# A minibinder for a Helicobacter OB domain

The target is a transport-associated OB type 1 domain-containing protein from Helicobacter: MNKIEGNLVALDSLLEISRLKVVAGDKVFFVLLLEQSLKDFMQKPLTLSFKENNILVAKKIQGAQNVFKSSILKIEEDTLFMRLSLECKEAKGGKIHALVPKNEELRELKEVDWCVLESEIMVIF

The starting 69-residue minibinder is: MDEKLFWRAHRVWRSKKTGKYYQFINRFILTPDGIIVAFPMELIEGDTEEELREAVREFFRRHGSEVLR

In silico complex, binder last:
């Protein structure tokens, strides 16, 4: 589990879906949550949590929210997957981990874009 | 090589207020150059879980035939 501490700075609701804007250091995250009353949490701290296998990684990612550029710090491999350690000062331990299928192209890169989808982020208040 | 279409179909969600079912779908293109390009996120709904499942199936049928290839 990756964890990033931030603050809820904006909230928008449509139907029964709330979209949170969360600021964590130099990064802005958008999060979709379902059927929650969140008005009392405005401007308060929260923790963003997301699984390592829910992260897209590529040379570049366009057209999505929650896309960030990071240096690859380490690559660990097993039979089928690569586990990337990506520099992220806002994250616990200064890095996030992304578990992706083996991809030779990623081995040649010093920096990548990574993305966590708005509906795959869990929030802990 | 050719562009590859892929997608993420998120967890099915049920509204406690209305009883309707929802699913977010993100579609992507992976280019031969290693670039991911995202389509706008889609929200699919159905009055029942089975109706949602059918609506999602129909969505992929329509948009699978519209792949940029």

The target site combines hydrophobic strand residues, including Ile17, Leu32 and Leu56, with loops around Glu16, Lys59 to Ala64, and Leu117 to Glu120. All structures and binding outcomes here come from computation rather than experiment.

Each round mutates the template, the best binder so far, which changes only where stated. Mutated residues belong to the binder, and their contact partners to the target.

## The binder's loops and second strand

Round 1. Ser15, on strand 2, hydrogen-bonds to target Glu16 and Glu35, while loop residue Pro32 grazes Glu105. Should S15K/P32N be adopted?

Prediction: No; it seems to undermine binding. Lys15 rests against target Leu15 without either hydrogen bond, and Asn32 finds no steady partner. A short hydroxyl may suit these carboxylates better than a long, flexible amine.

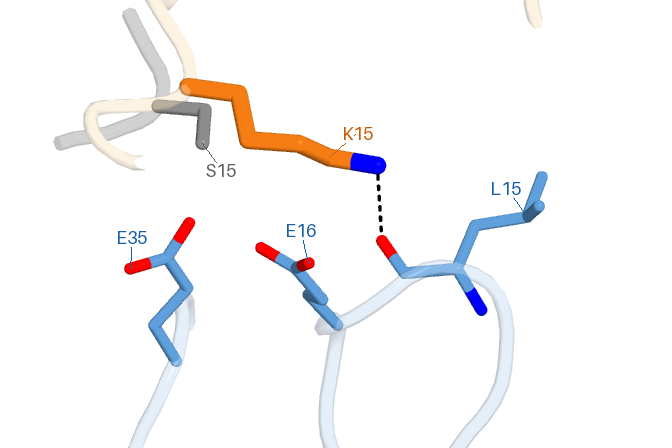
S15K near target Leu15, Glu16 and Glu35, with the old side chain gray, the new one orange and target residues blue. Dashes in these pictures mark polar contacts in a single prediction; some don't hold up in repeat predictions, and the text doesn't count them.

Round 2. In the loops, Val37 brushes target Gln62 and Leu68 has no stable contact. Does V37K/L68R raise, lower or preserve binding?

Prediction: It raises binding, and becomes the template. Neither new side chain adds a contact, though the backbones of binder Lys16 and Lys17 now hydrogen-bond to target Glu16. Replacing exposed hydrophobic groups with charges may help, but the cause is unclear.

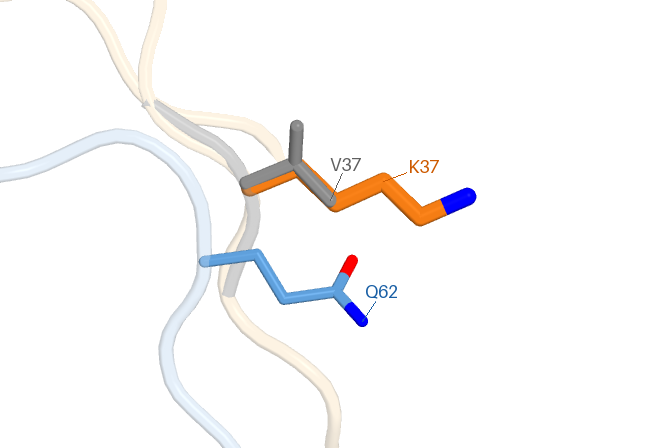
V37K beside target Gln62.

Round 3. Loop residue His10 lies against target Leu117 and hydrogen-bonds to Ser119; Val12 and Leu30 have no steady partners. Does H10S/V12A/L30R improve complementarity?

Prediction: Yes, binding improves, and all three mutations enter the template. Ser10 only skims the target, and Ala12 and Arg30 stay clear. The pose shifts, dropping the bonds gained in round 2 but bringing binder Trp13 against target Leu32, Leu33 and Ser119. Smaller neighbors may let the indole settle in, though no mutation can be credited alone.

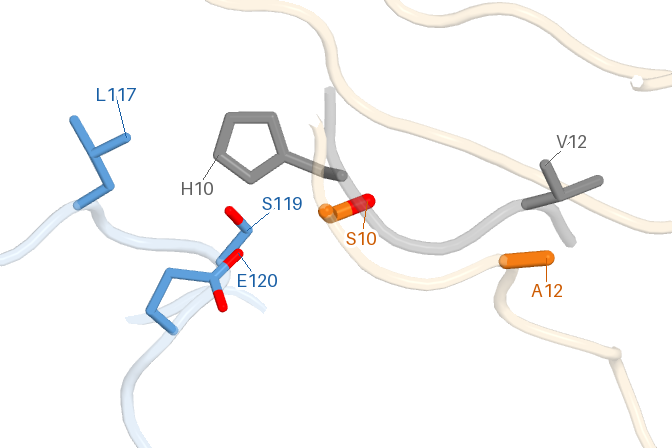
H10S/V12A with target Leu117, Ser119 and Glu120.

## The third strand and its neighbors

Round 4. Ser10 skims target Ser119 and Glu120. Tyr22, on strand 3, hydrogen-bonds to Glu16 and touches Leu34. Lys37 now pairs backbones with Gln62 and lies against Gly63 and Ala64. Is S10F/Y22K/K37I worth keeping?

Prediction: No; binding appears weaker. Phe10 meets target Ser119, but Lys22 disengages, Ile37 only grazes Gln62, and binder Trp13 loses its recent gains. Lysine probably cannot replace a ring that offers both packing and a hydroxyl.

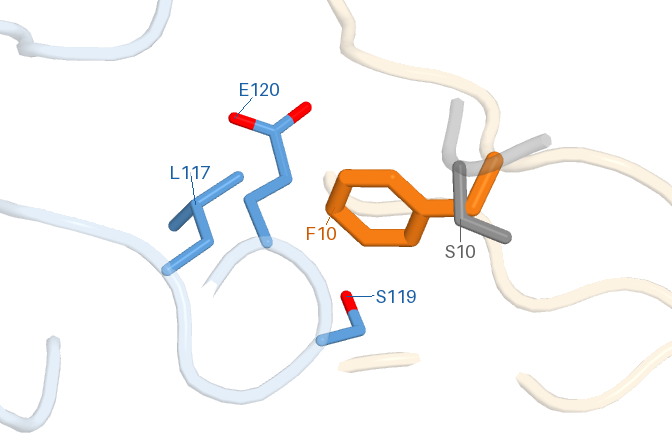
S10F with target Leu117, Ser119 and Glu120.

Round 5. Loop residue Ile35 touches target Ala58 and pairs backbones with Lys60 and Gln62, alongside Lys37's bond to Gln62. How does I35K/K37F affect binding?

Prediction: It roughly preserves it. Lys35 leans on target Lys60 and Phe37 on Gln62. The backbone bonds disappear, so the new packing may compensate.

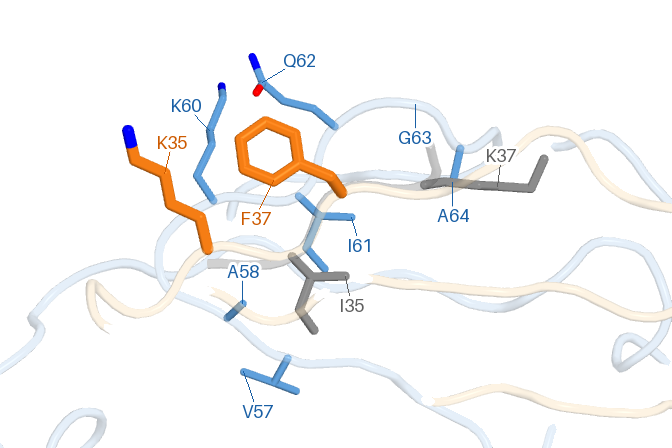
I35K/K37F along target Val57, Ala58 and Lys60 to Ala64.

Round 6. Phe6, on strand 1, brushes target Leu56; Phe24, on strand 3, covers Ile17, Leu32 and Ser119. Does F6L/F24V improve the fit?

Prediction: No, binding worsens. Leu6 makes no steady contact, and Val24 no longer reaches target Ile17, although binder Leu43 does. Valine probably covers too little of this hydrophobic patch.

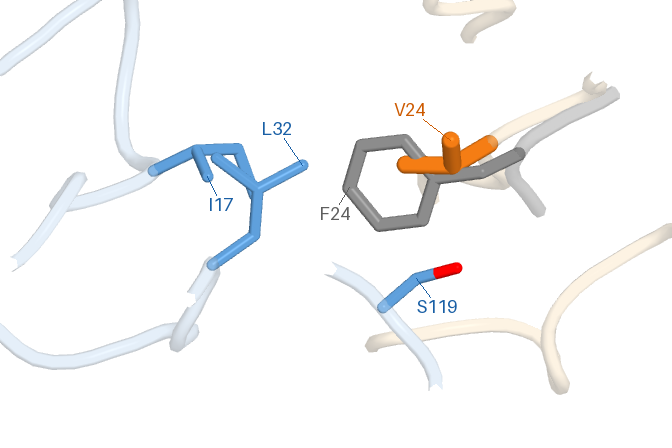
F24V with target Ile17, Leu32 and Ser119.

Round 7. Ser10 and Phe24 both border target Ser119, while loop residue Asp33 pairs backbones with Lys60. Should S10A/F24Y/D33L go forward?

Prediction: No; it seems to undermine binding severely. No reliable bound arrangement emerges. A tyrosine hydroxyl might sit poorly among hydrophobic residues, or leucine might reshape the loop, but neither idea is tested separately.

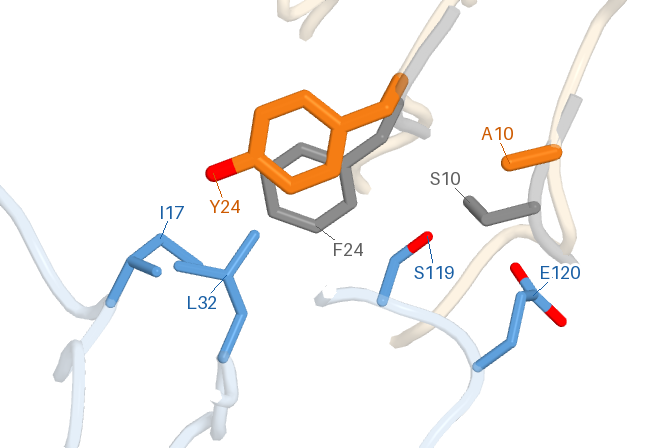
F24Y/S10A laid onto the template's pose, with target Ile17, Leu32, Ser119 and Glu120.

## The Leu32 patch and the Lys60 loop

Round 8. Trp13, on strand 2, spans target Ile17, Leu32, Leu33, Leu34 and Ser119; terminal Arg69 has no steady partner. Does W13Y/R69E raise, lower or preserve binding?

Prediction: It lowers it sharply. Tyr13 keeps target Leu34 and hydrogen-bonds to the Ser119 backbone, while Glu69 stays free. Binder Thr18 and Tyr22 lose their bonds to target Glu16. A single ring seems too small to replace the indole.

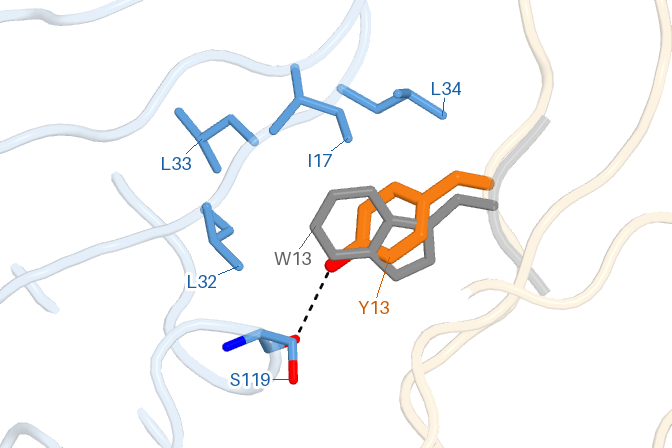
W13Y with target Ile17, Leu32 to Leu34 and Ser119.

Round 9. Ser10 lightly touches target Ser119 and Glu120, and Lys37 runs along Gln62 to Ala64. Does S10F/K37V improve complementarity?

Prediction: No, binding becomes much worse. Phe10 has no stable partner, Val37 only grazes target Gln62, and binder Arg8 leaves target Leu117. As in round 4, a bulky residue 10 and a beta-branched residue 37 arrive together, so either could be responsible.

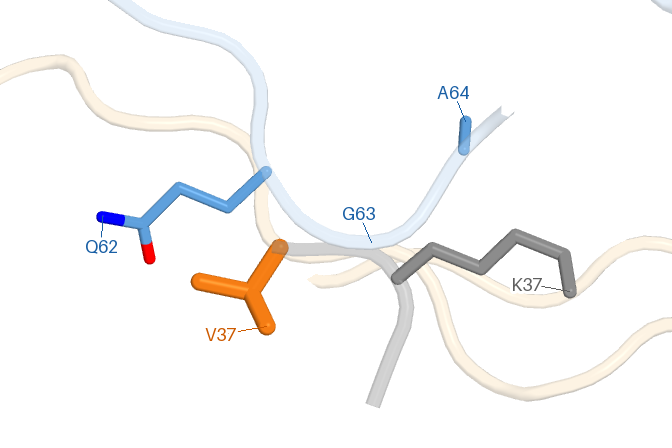
K37V with target Gln62, Gly63 and Ala64.

Round 10. Phe6 brushes target Leu56, loop residue Thr18 touches and hydrogen-bonds to Glu16, and Asp33 pairs backbones with Lys60. Should F6I/T18N/D33M be adopted?

Prediction: No; binding looks far weaker. The complex cannot be placed with confidence, so contacts offer no explanation. Possibly the two short polar residues help shape their loops.

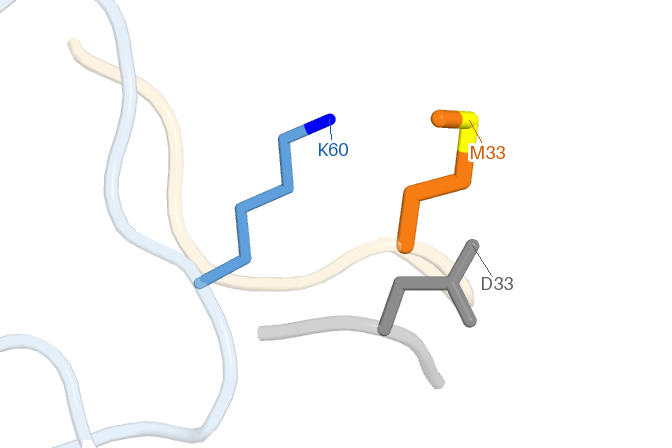
D33M beside target Lys60.

Round 11. Tyr22 engages target Glu16 and Leu34, Phe28 on strand 3 bridges Leu56 and Leu117, and Ile35 adjoins Ala58, Lys60 and Gln62. What does Y22M/F28I/I35N do to binding?

Prediction: It lowers it greatly. Met22 disengages, Ile28 keeps only target Leu56, and Asn35 hydrogen-bonds to the Lys60 backbone. Binder Arg8 gains a salt bridge to target Glu120, but Trp13's coverage shrinks. Losing Tyr22's ring and hydroxyl is again a plausible cost.

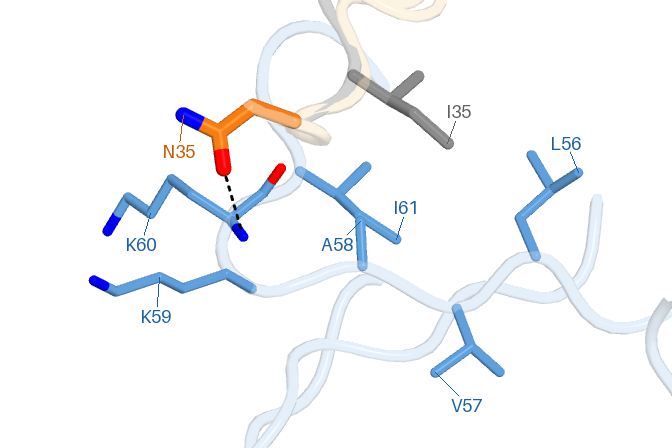
I35N along target Leu56 to Ile61.

Round 12. On strand 1, Phe6 brushes target Leu56 and Arg8 lies against Leu117; Trp13 covers the Leu32 patch. Does F6Y/R8V/W13Q improve the fit?

Prediction: No, binding worsens. Tyr6 has no steady contact, Val8 retains target Leu117, and Gln13 touches only Leu34. A slim polar side chain probably leaves the hydrophobic patch underfilled.

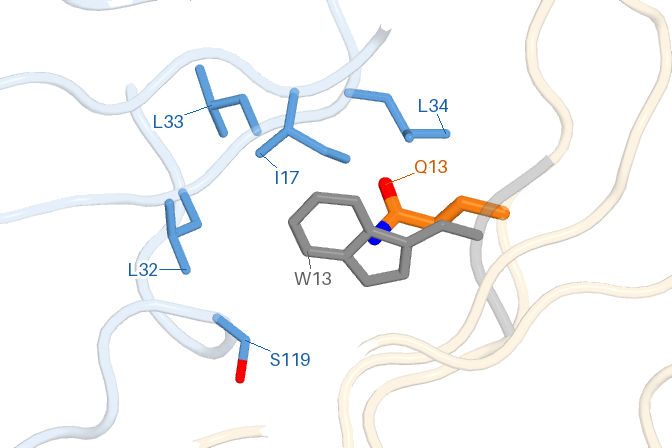
W13Q with target Ile17, Leu32 to Leu34 and Ser119.

Round 13. Trp13 spans the Leu32 patch, while Ile35 touches target Ala58 and pairs backbones with Lys60 and Gln62. Is W13F/I35W worth keeping?

Prediction: No; it seems to weaken binding drastically. Trp35 keeps the backbone bonds and meets target Ile61. Phe13 reaches only Leu34, and binder Thr18 and Tyr22 lose their bonds to target Glu16. This echoes Tyr13, suggesting that aromatic character cannot substitute for the indole's breadth.

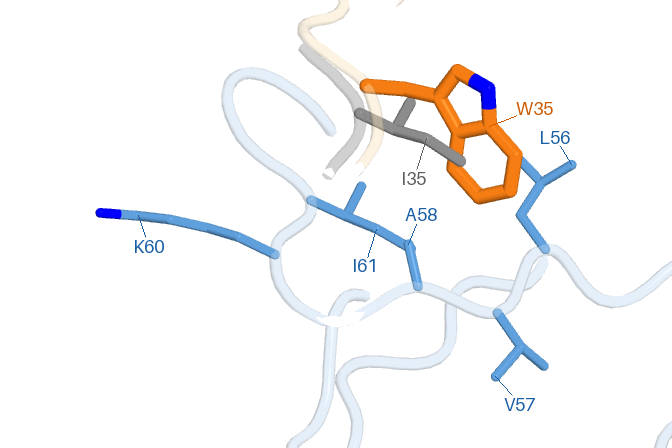
I35W with target Leu56 to Ala58, Lys60 and Ile61.

## Around Leu117 and Gln62

Round 14. Ser10 skims target Ser119 and Glu120, Asn26 on strand 3 touches Leu117, and loop residue Met41 touches Leu32. Does S10R/N26W/M41S raise, lower or preserve binding?

Prediction: It lowers it. Arg10 meets target Ser119, Trp26 meets Leu32 and Ser119, and Ser41 disengages. Binder Trp13 loses both those partners and Leu33, suggesting that the larger newcomers crowd it out.

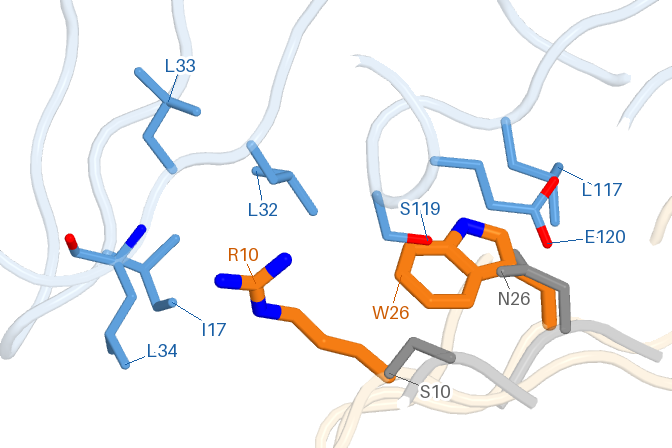
N26W/S10R with target Ile17, Leu32 to Leu34, Leu117, Ser119 and Glu120.

Round 15. Tyr22 engages target Glu16 and Leu34, while Ile35 and Lys37 pair backbones with the Lys60 loop. Does Y22K/I35W/K37N improve complementarity?

Prediction: No, binding deteriorates badly, and no dependable pose is found. Lys22 and Trp35 each appeared in earlier setbacks, but their separate effects remain unknown.

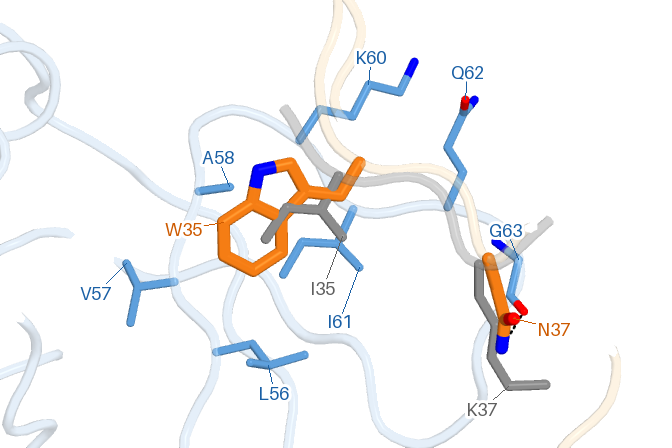
I35W/K37N with target Leu56 to Ala58 and Lys60 to Gly63.

Round 16. Asp33 pairs backbones with target Lys60, loop residue Ile36 brushes Gln62, and Arg69 is free. Should D33H/I36L/R69K go forward?

Prediction: No; binding appears much weaker. Leu36 packs against target Gln62 and Lys69 stays free, but His33 loses the backbone bond and binder Trp13 leaves target Leu32 and Ser119. Aspartate may favor the loop's shape, or complement the target's nearby lysines.

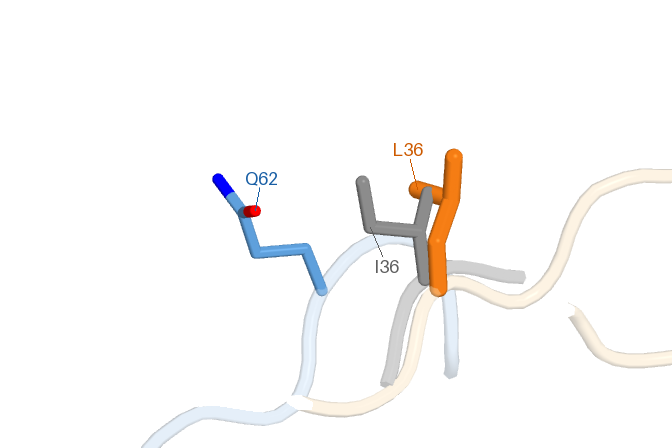
I36L beside target Gln62.

Round 17. Arg8 lies against target Leu117, and Ile35 adjoins Ala58 while pairing backbones with Lys60 and Gln62. How does R8S/I35T affect binding?

Prediction: It leaves it about the same. Ser8 only grazes target Leu117, and Thr35 rests on Lys60 and Gln62 without the backbone bonds. Neither position seems to require its original side chain.

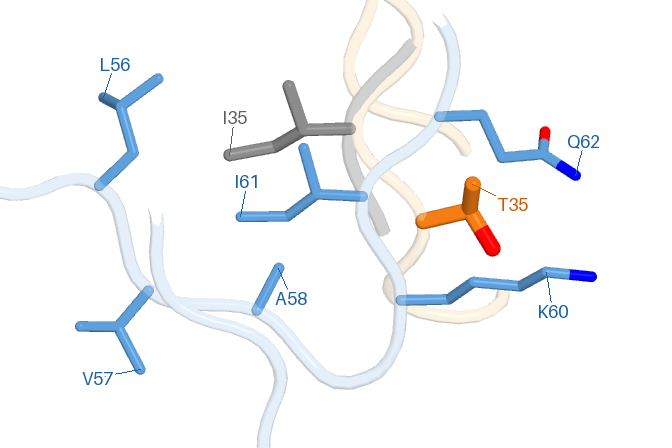
I35T with target Leu56 to Ala58 and Lys60 to Gln62.

Round 18. Arg14, on strand 2, brushes target Leu34; Phe28 bridges Leu56 and Leu117. Does R14L/F28L improve the fit?

Prediction: No, binding is essentially unchanged. Leu14 skims target Glu16 and Leu28 skims Leu56. Binder Trp13 loses target Leu32, Leu33 and Ser119, but binder Arg8 gains a salt bridge to target Glu120 and a hydrogen bond to the Asn54 backbone, which may offset the lost packing.

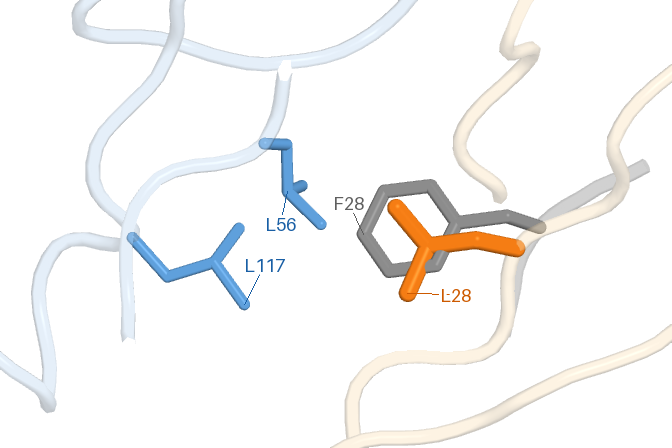
F28L with target Leu56 and Leu117.

## What the target wants

The best design is the round 3 template, carrying H10S/V12A/L30R/V37K/L68R. Its modelled interface is confident, and it is predicted to bind far better than the start.

Final sequence: MDEKLFWRASRAWRSKKTGKYYQFINRFIRTPDGIIKAFPMELIEGDTEEELREAVREFFRRHGSEVRR

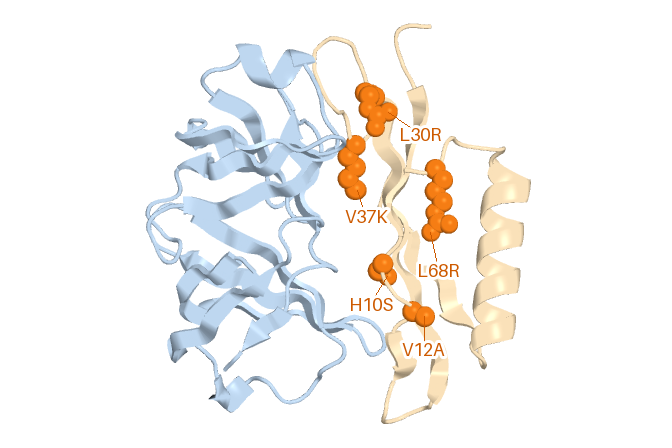
The final complex, with the target pale blue, the binder pale orange and side chains that differ from the start as orange spheres.

Because mutations came in groups, preferences at single positions are inferences. The predictions favor broad hydrophobic coverage of target Ile17 and Leu32 to Leu34, supplied by binder Trp13 and Phe24 with help from Met41. They also favor hydroxyls around target Glu16, from binder Ser15, Thr18 and Tyr22, and a small serine at binder position 10.

Binder Asp33, Ile35 and Lys37 pair backbones with the target's Lys60 loop. Every variant replacing Asp33 fares much worse in the predictions, whereas Lys or Thr at 35 and Phe at 37 can be tolerated. Near target Leu56 and Leu117, binder positions 8 and 28 also allow some variation.

The predictions argue against shrinking Trp13, replacing Tyr22 or Phe24, adding bulk at positions 10 and 26, or placing tryptophan at 35.